# Shaping a nanobody against a Paraliobacillus disulfide oxidoreductase

The starting design is a nanobody that rests its CDR2 and CDR3 loops on a largely loop-built surface of a Paraliobacillus disulfide oxidoreductase.

Target: MVNLTVYGAGEICPSCVNAPSSKETYEWLQAAVSRKFPNYNQIQFMYVDIFQQANNKQNQQWINKIKEEELFYPVIVVDNEFISEGNPRIKTIYQVLEQKIDADA

Starting design: QVQLQESGGGLVQPGGSLRLSCTASESISSLNQMGWYRQISGKERELVARIKIGKGRTDYSDSVKGRFTITRDNTKNTVYLQMNSLKRGDTAVYYCNAMIPRGSLIEHIWGQGTQVTVSS

In silico complex, binder last:
């Protein structure tokens, strides 16, 4: 079981066409990872809004860190390890996931 | 109600420099973030550079790292984008963006855009 969590913010733009949001980045990442690893079904995806109450201690700790250090969301965490902030580096994410999947085999 | 006024766009030769400015109509100290996006003709608007107003942390797209620099002047409610070593691929409309906390959401505010054209 590999846990991939994206921490992001709800965004509104009353007068514009979409810029990529944290939620859109999460959805794109979920699709990309599923396509890259089509035969592996042990990745749990989670999107966490940093402005909503976290329902577990680990998510609350990450939310606090993101706010205090002013990290650029979306922040991507795999098995409690910081992977990326801002624009995700998909090759880095694939490399981390490959290592986790190989270890699970 | 926050309005953003961009300036500094124009025509420049490859290898040249421009500095963009974006002035907010209110104090930027209450904003989460300001930044620059661009829209290259036929493409979607993309991030160029952004700065967290509190601690001044910066983030750049890979295509501009090392060539562009974002800075802020809180006393003038202004962010700047210094664009050096400009390439034809940098031709775009550049938009200033601000992010305002609204309770449990972030509101985006956009400027009108300023054209940057890199051509010989």
């Amino acid at each position: 079981m590999v846990n991939l969590t994206v921490y992001g913010a709800g965004e509104i733009c009353p007068s514009c066409v979409n810029a990529p949001s944290s939620k859109e980045t999460y959805e794109w990442l979920q699709a990309a990872v599923s396509r890259k690893f089509p035969n592996y079904n042990q990745i749990q995806f989670m999107y966490v809004d940093i402005f909503q109450q976290a329902n577990n201690k680990q998510n609350q700790q990450w939310i606090n860190k993101i706010k205090e250090e002013e990290l650029f969301y979306p922040v991507i965490v795999v098995d409690n390890e910081f992977i990326s902030e801002g624009n995700p580096r998909i090759k880095t994410i694939y490399q981390v996931l490959e290592q986790k999947i190989d270890a699970d085999a | 109600q926050v309005q953003l006024q961009e300036s500094g766009g124009g025509l420049v030769q490859p290898g040249g420099s421009l500095r963009l400015s974006c002035t907010a109509s209110e104090s930027i100290s209450s904003l989460n973030q300001m930044g620059w996006y661009r829209q290259i003709s036929g493409k979607e608007r993309e991030l160029v550079a952004r700065i967290k107003i509190g601690k001044g942390r910066t983030d750049y797209s890979d295509s501009v790292k090392g060539r562009f620099t974002i800075t802020r002047d809180n006393t003038k409610n202004t962010v700047y984008l210094q664009m050096n070593s400009l390439k034809r691929g940098d031709t775009a409309v550049y938009y200033c963006n601000a992010m305002i906390p609204r309770g449990s959401l972030i509101e985006h505010i956009w400027g009108q855009g300023t054209q940057v054209t890199v051509s010989s």

CDR2 surrounds target Phe72 and reaches the glutamates nearby, while CDR3 runs along target Gly10 to Ile12. Numbering is sequential along each chain, without an antibody scheme. All structures and outcomes are computed, and none is confirmed by experiment. Each trial changes binder residues in the incumbent, the best design so far.

## Trial 1

Asp59 touches target Phe72; Ile106 meets target Gly10, Ile12 and Phe51. Are Asp59Leu and Ile106Val predicted to improve on the incumbent?

Result: No, the two designs are roughly equal, so the incumbent stays. Both new residues keep the old contacts.

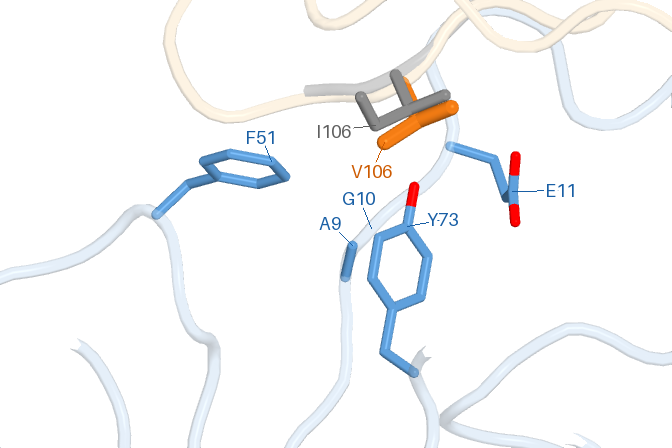
Ile106Val near target Gly10 and Phe51, with the old side chain gray, the new orange and the target blue. These views use one predicted model apiece and draw its polar contacts as dashes; some don't hold up in repeat predictions, and the text doesn't count them.

## Trial 2

Arg57 forms a salt bridge with target Glu85, hydrogen-bonds to the Glu70 backbone and lies against Phe72. Binder Ile51 and Gly103 graze target Phe72 and Phe51, respectively. Are Ile51Leu, Arg57Lys and Gly103Ala favourable for predicted binding?

Result: Strongly unfavourable. No reliable pose emerges, suggesting that keeping a positive charge at 57 is not enough in this combination.

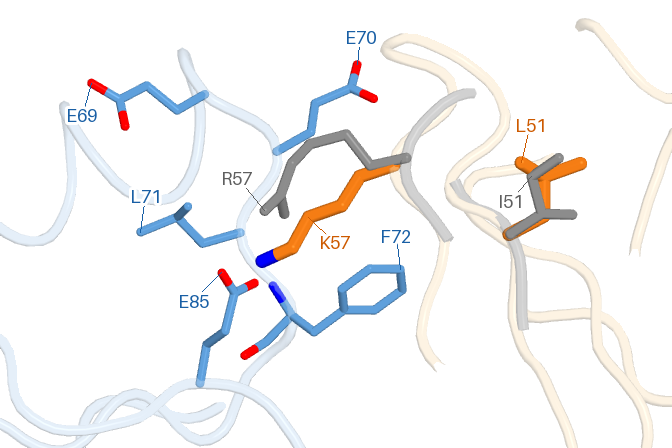
Arg57Lys and Ile51Leu, laid onto the earlier pose, near target Glu70, Phe72 and Glu85.

## Trial 3

Arg57 pairs with target Glu85, and Leu105 covers target Gly10 and Ile12. Would Arg57Met and Leu105Asn make a poorer binder?

Result: Yes, a far poorer one is predicted, with no dependable placement. Losing either the charge or the nonpolar cover could be responsible.

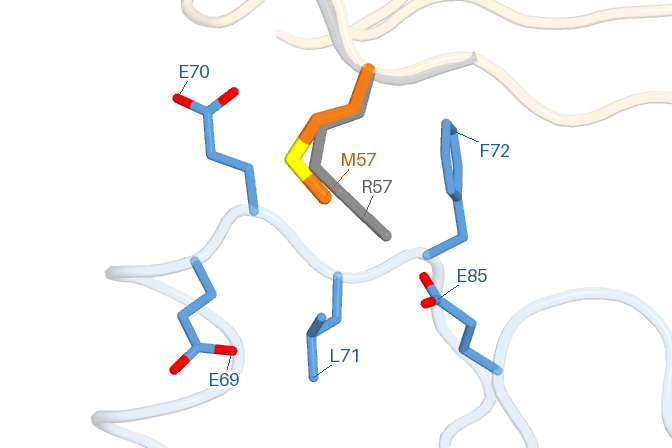
Arg57Met, laid onto the earlier pose, near target Phe72 and Glu85.

## Trial 4

Arg50 and Arg57 both touch target Phe72, while Glu107 brushes target Ile12. Are Arg50Tyr, Arg57Tyr and Glu107Leu likely to make the binder stickier?

Result: No, it is predicted to be less sticky. The pose changes: Tyr50 hydrogen-bonds to target Arg35, and the other two new residues find no lasting partner. The arginines may help hold the original site.

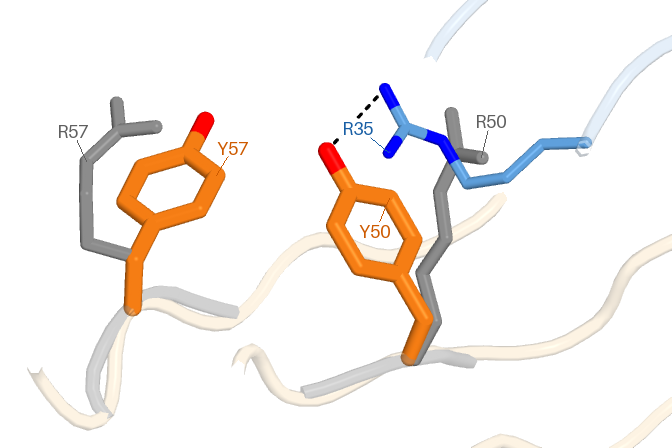
Arg57Tyr and Arg50Tyr with target Arg35, the old binder laid onto the new pose.

## Trial 5

Lys52 touches target Glu70 and Phe72, and Asp59 touches the latter. Binder Arg102 has no steady partner, and Glu107 grazes target Ile12. What do Lys52Ala, Asp59Leu, Arg102Val and Glu107Arg do to predicted affinity?

Result: They raise it, and all four are carried forward. Ala52 keeps both contacts, Leu59 adds target Glu85, and Val102 settles against target Ile12, which Arg107 only skims. Extra nonpolar packing and one less acid near Glu85 may help, though no change is isolated.

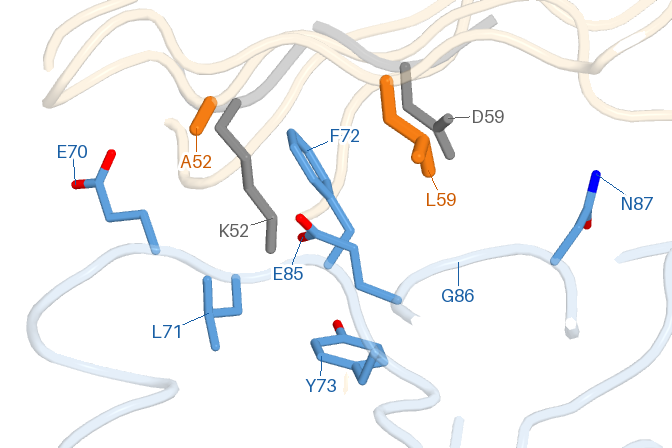
Lys52Ala and Asp59Leu near target Glu70, Phe72 and Glu85.

## Trial 6

Gln33 and, faintly, Thr58 touch target Phe72. Ser104 brushes target Asp49 and Phe51; Leu105 covers target Gly10 to Ile12. Is the prediction for Gln33Thr, Thr58Ser, Ser104Leu and Leu105Phe better, worse or a tie?

Result: Worse. Leu104 gains packing against target Phe51, but Phe105 misses target Glu11. The ring may fit less well, though the contacts leave the cause unclear.

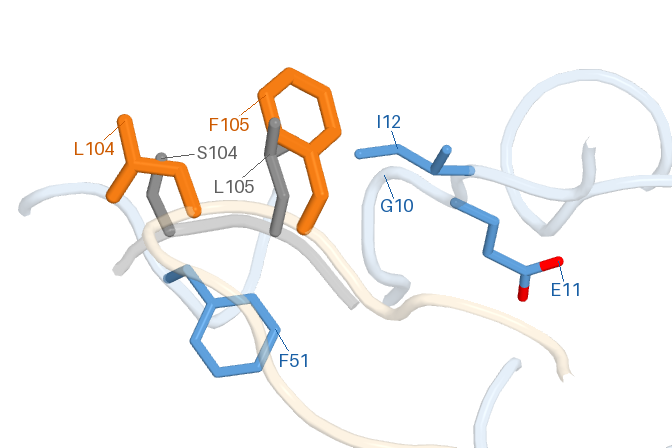
Leu105Phe and Ser104Leu near target Gly10, Ile12 and Phe51.

## Trial 7

Arg57 and Leu59 both contact target Phe72 and Glu85; Ser104 skims target Phe51. Are Arg57Asn, Leu59Phe and Ser104Ala a predicted improvement?

Result: No, a large step backward. Asn57 keeps the bond to target Glu70, Phe59 reaches target Gly86 and Asn87, and Ala104 stays peripheral. Both contacts with target Glu85 disappear, a plausible cause.

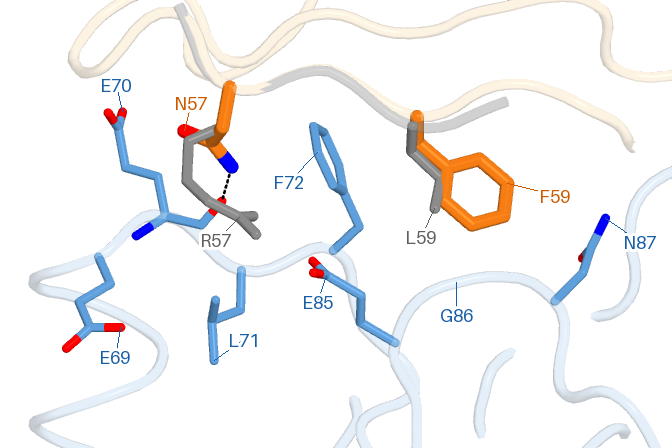
Arg57Asn and Leu59Phe near target Phe72, Glu85 and Asn87.

## Trial 8

Gly56 and Thr58 graze target Glu70 and Phe72, respectively; Val102 rests on target Ile12. Are Gly56Pro, Thr58Ile and Val102Gln favourable for modelled binding?

Result: Unfavourable. Polar Gln102 hardly reaches Ile12, and binder Lys55 and Arg57 lose hydrogen bonds to the target backbone. Proline may distort the loop between them.

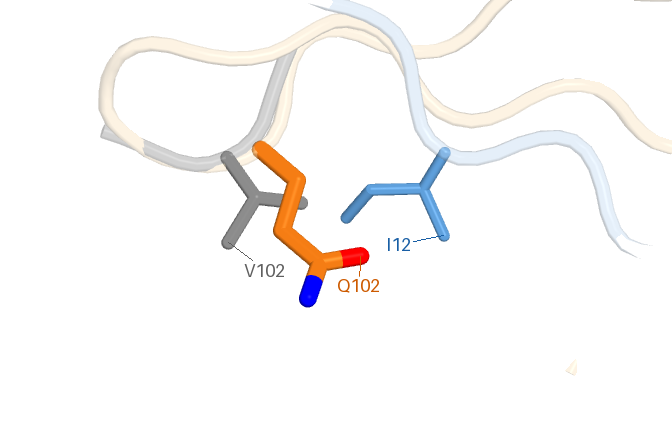
Val102Gln beside target Ile12.

## Trial 9

Lys55 hydrogen-bonds to target Glu68 and Glu70; Arg57 links target Glu70 and Glu85. With Lys55Arg and Arg57Gln, would the binder be poorer?

Result: Yes, much poorer in the prediction, and its pose is uncertain. Neutral glutamine cannot form the salt bridge, which may contribute.

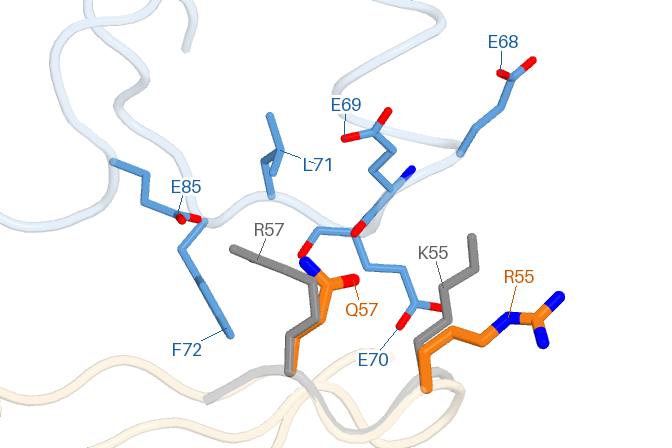
Arg57Gln and Lys55Arg, laid onto the earlier pose, near target Glu68, Glu70 and Glu85.

## Trial 10

Pro101 lacks a steady contact, Ser104 brushes target Phe51, and Ile106 lies against target Phe51 and Tyr73. Are Pro101Ile, Ser104Glu and Ile106Val expected to make the binder stickier?

Result: Yes, and this becomes the incumbent. Ile101 and Glu104 both press against target Phe51. Val106 keeps the old contacts and adds target Ala9 and Glu11, suggesting a closer CDR3 fit.

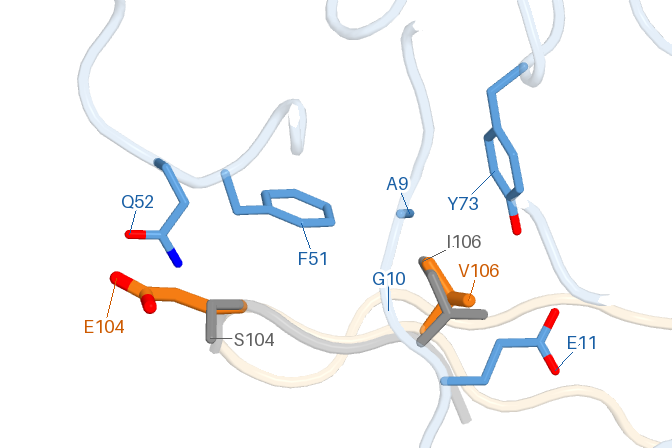
Ile106Val and Ser104Glu near target Ala9, Glu11 and Phe51.

## Trial 11

Ile101, Glu104 and Val106 all touch target Phe51. What do Ile101Val, Glu104Ala and Val106Ile do to computed affinity?

Result: They reduce it. All three still touch Phe51, but Ile106 loses target Ala9 and Glu11. Valine may fit better in this loop, although it brings no evident gain alongside Asp59Leu in trial 1.

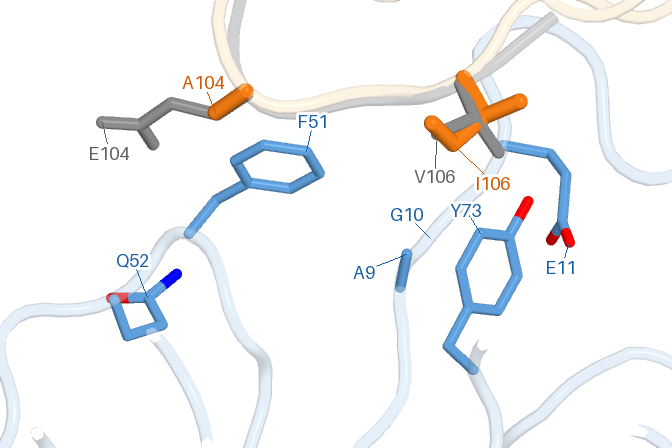
Val106Ile and Glu104Ala near target Ala9, Glu11 and Phe51.

## Trial 12

Arg57 and Leu59 meet target Phe72 and Glu85; Leu105 and Val106 meet target Gly10 and Ile12. Do Arg57Met, Leu59Asp, Leu105Asp and Val106Ile make the prediction better, worse or a tie?

Result: Far worse, with no trustworthy pose. Removing the arginine and replacing two leucines with acids probably disturbs both patches.

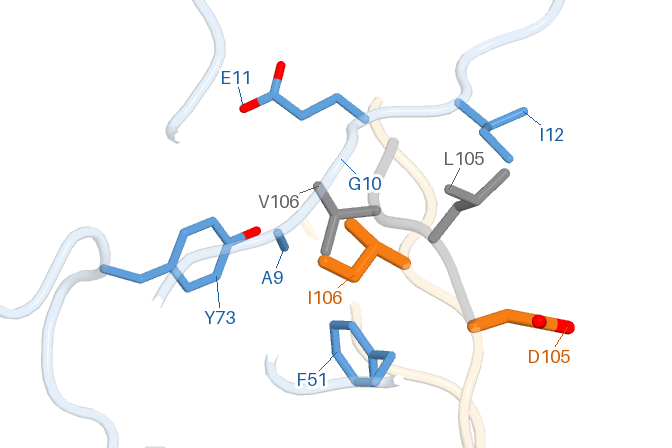
Val106Ile and Leu105Asp with target Gly10, Ile12 and Phe51.

## Trial 13

Arg57 and Leu59 share target Phe72 and Glu85. Are Arg57Met and Leu59Val predicted to beat the incumbent?

Result: No, they fall far behind. The binder cannot be placed reliably even with CDR3 unchanged, which suggests that it depends on this CDR2 patch.

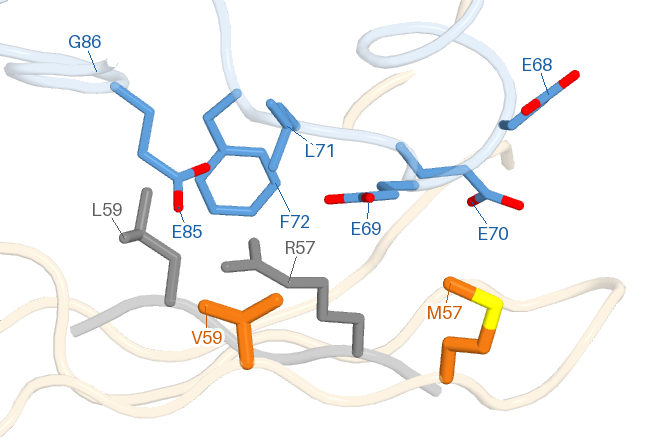
Arg57Met and Leu59Val with target Glu70, Phe72 and Glu85.

## Trial 14

Arg50 and Arg57 touch target Phe72, Gly103 grazes target Phe51, and Leu105 covers target Gly10 and Ile12. Are Arg50Asn, Arg57Lys, Gly103Thr and Leu105Asp favourable for predicted binding?

Result: Highly unfavourable. Asn50 still touches Phe72 and Lys57 preserves the salt bridge, but binder Asp105, Val102 and Glu104 lose their packing. A charge beside nonpolar target Ile12 may loosen CDR3.

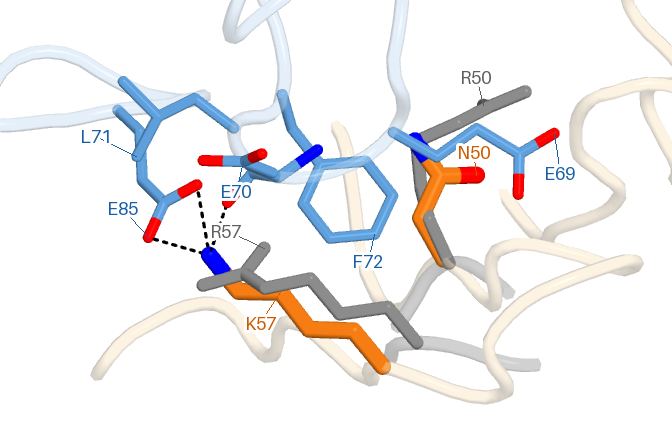
Arg57Lys and Arg50Asn near target Glu70, Phe72 and Glu85.

## Trial 15

Gly54 and Thr58 only brush target Glu69 and Phe72, respectively. Would Gly54Arg and Thr58Met make a poorer binder?

Result: No, a better one is predicted, and both changes are kept. Both positions remain marginal, while binder Trp110 gains target Asn18. The contacts do not explain the gain, though arginine may complement the acidic loop nearby.

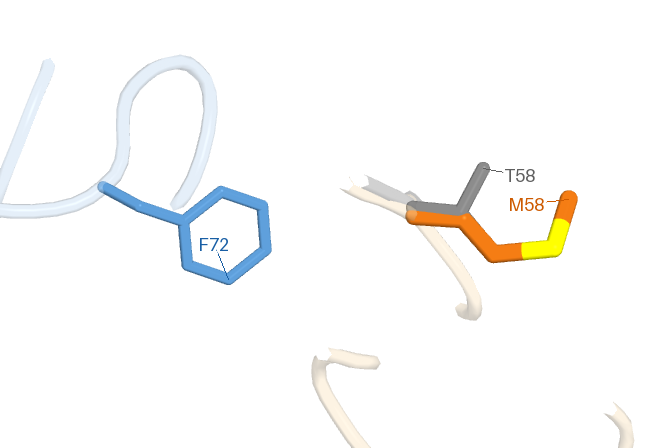
Thr58Met beside target Phe72.

## Trial 16

Asn32 skims target Glu69. Leu105 covers target Gly10 and Ile12, and binder Arg107 grazes the latter. Are Asn32Arg, Leu105Asn and Arg107Leu likely to make the binder stickier?

Result: No, it is predicted to be far less sticky. Arg32 stays peripheral and Leu107 settles on Ile12, but Asn105 loses target Gly10 and Val106 loses target Ala9. A polar residue at 105 may unseat the loop.

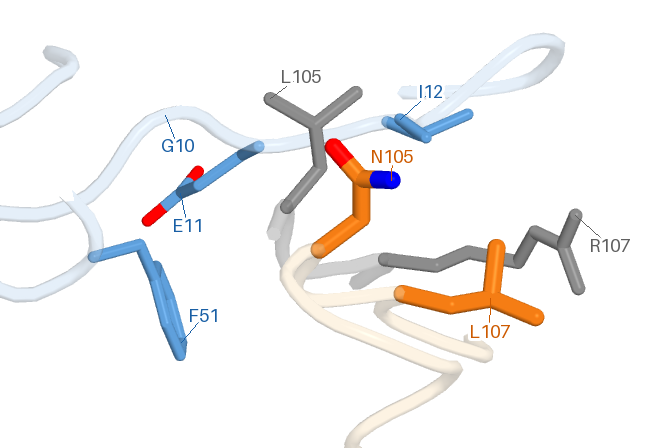
Leu105Asn and Arg107Leu near target Gly10 and Ile12.

## Trial 17

Ala52 and Arg57 touch target Phe72; Val106 sits among target Ala9, Glu11, Phe51 and Tyr73. What do Ala52Lys, Arg57Tyr and Val106Tyr do to predicted affinity?

Result: They reduce it sharply, leaving no convincing pose. Tyrosine cannot supply the salt bridge at 57 and is probably too bulky at 106.

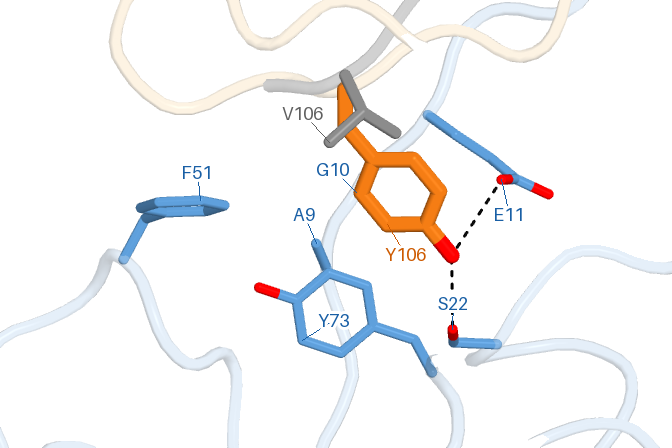
Val106Tyr with target Ala9, Phe51 and Tyr73.

## What this target wants

The best design comes from trial 15 and is predicted to be far better than the start. It carries Lys52Ala, Gly54Arg, Thr58Met, Asp59Leu, Pro101Ile, Arg102Val, Ser104Glu, Ile106Val and Glu107Arg.

Final design: QVQLQESGGGLVQPGGSLRLSCTASESISSLNQMGWYRQISGKERELVARIAIRKGRMLYSDSVKGRFTITRDNTKNTVYLQMNSLKRGDTAVYYCNAMIIVGELVRHIWGQGTQVTVSS

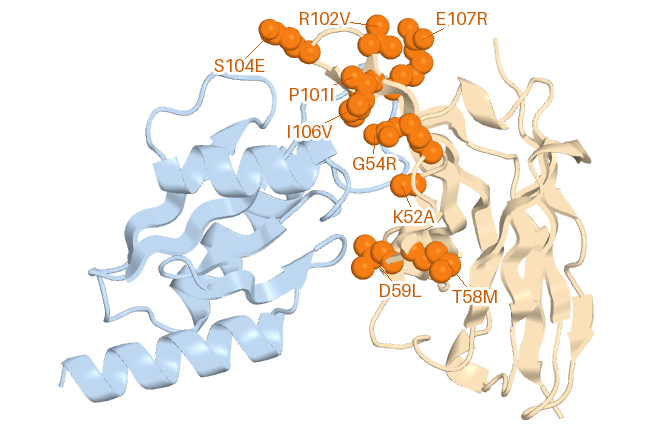
The final complex, with the target pale blue, the binder pale orange and the changed side chains as orange spheres.

In CDR2, the predictions favour arginine at 57, whose long, charged side chain spans target Glu70, Phe72 and Glu85. Small Ala52 and nonpolar Leu59 accompany it around Phe72, while Lys55 pairs with target Glu68.

In CDR3, they favour aliphatic side chains: Ile101 on target Phe51, Val102 and Leu105 on target Ile12, and compact Val106, whose backbone hydrogen-bonds to target Gly10 and Ile12. The framework adds contacts with target Asn18 to Pro20.

They disfavour replacing Arg57 or Leu105. Every variant that does so fares worse, although each carries other changes too. With the same caveat, they argue against proline at 56, a polar residue at 102 and a bulky ring at 106.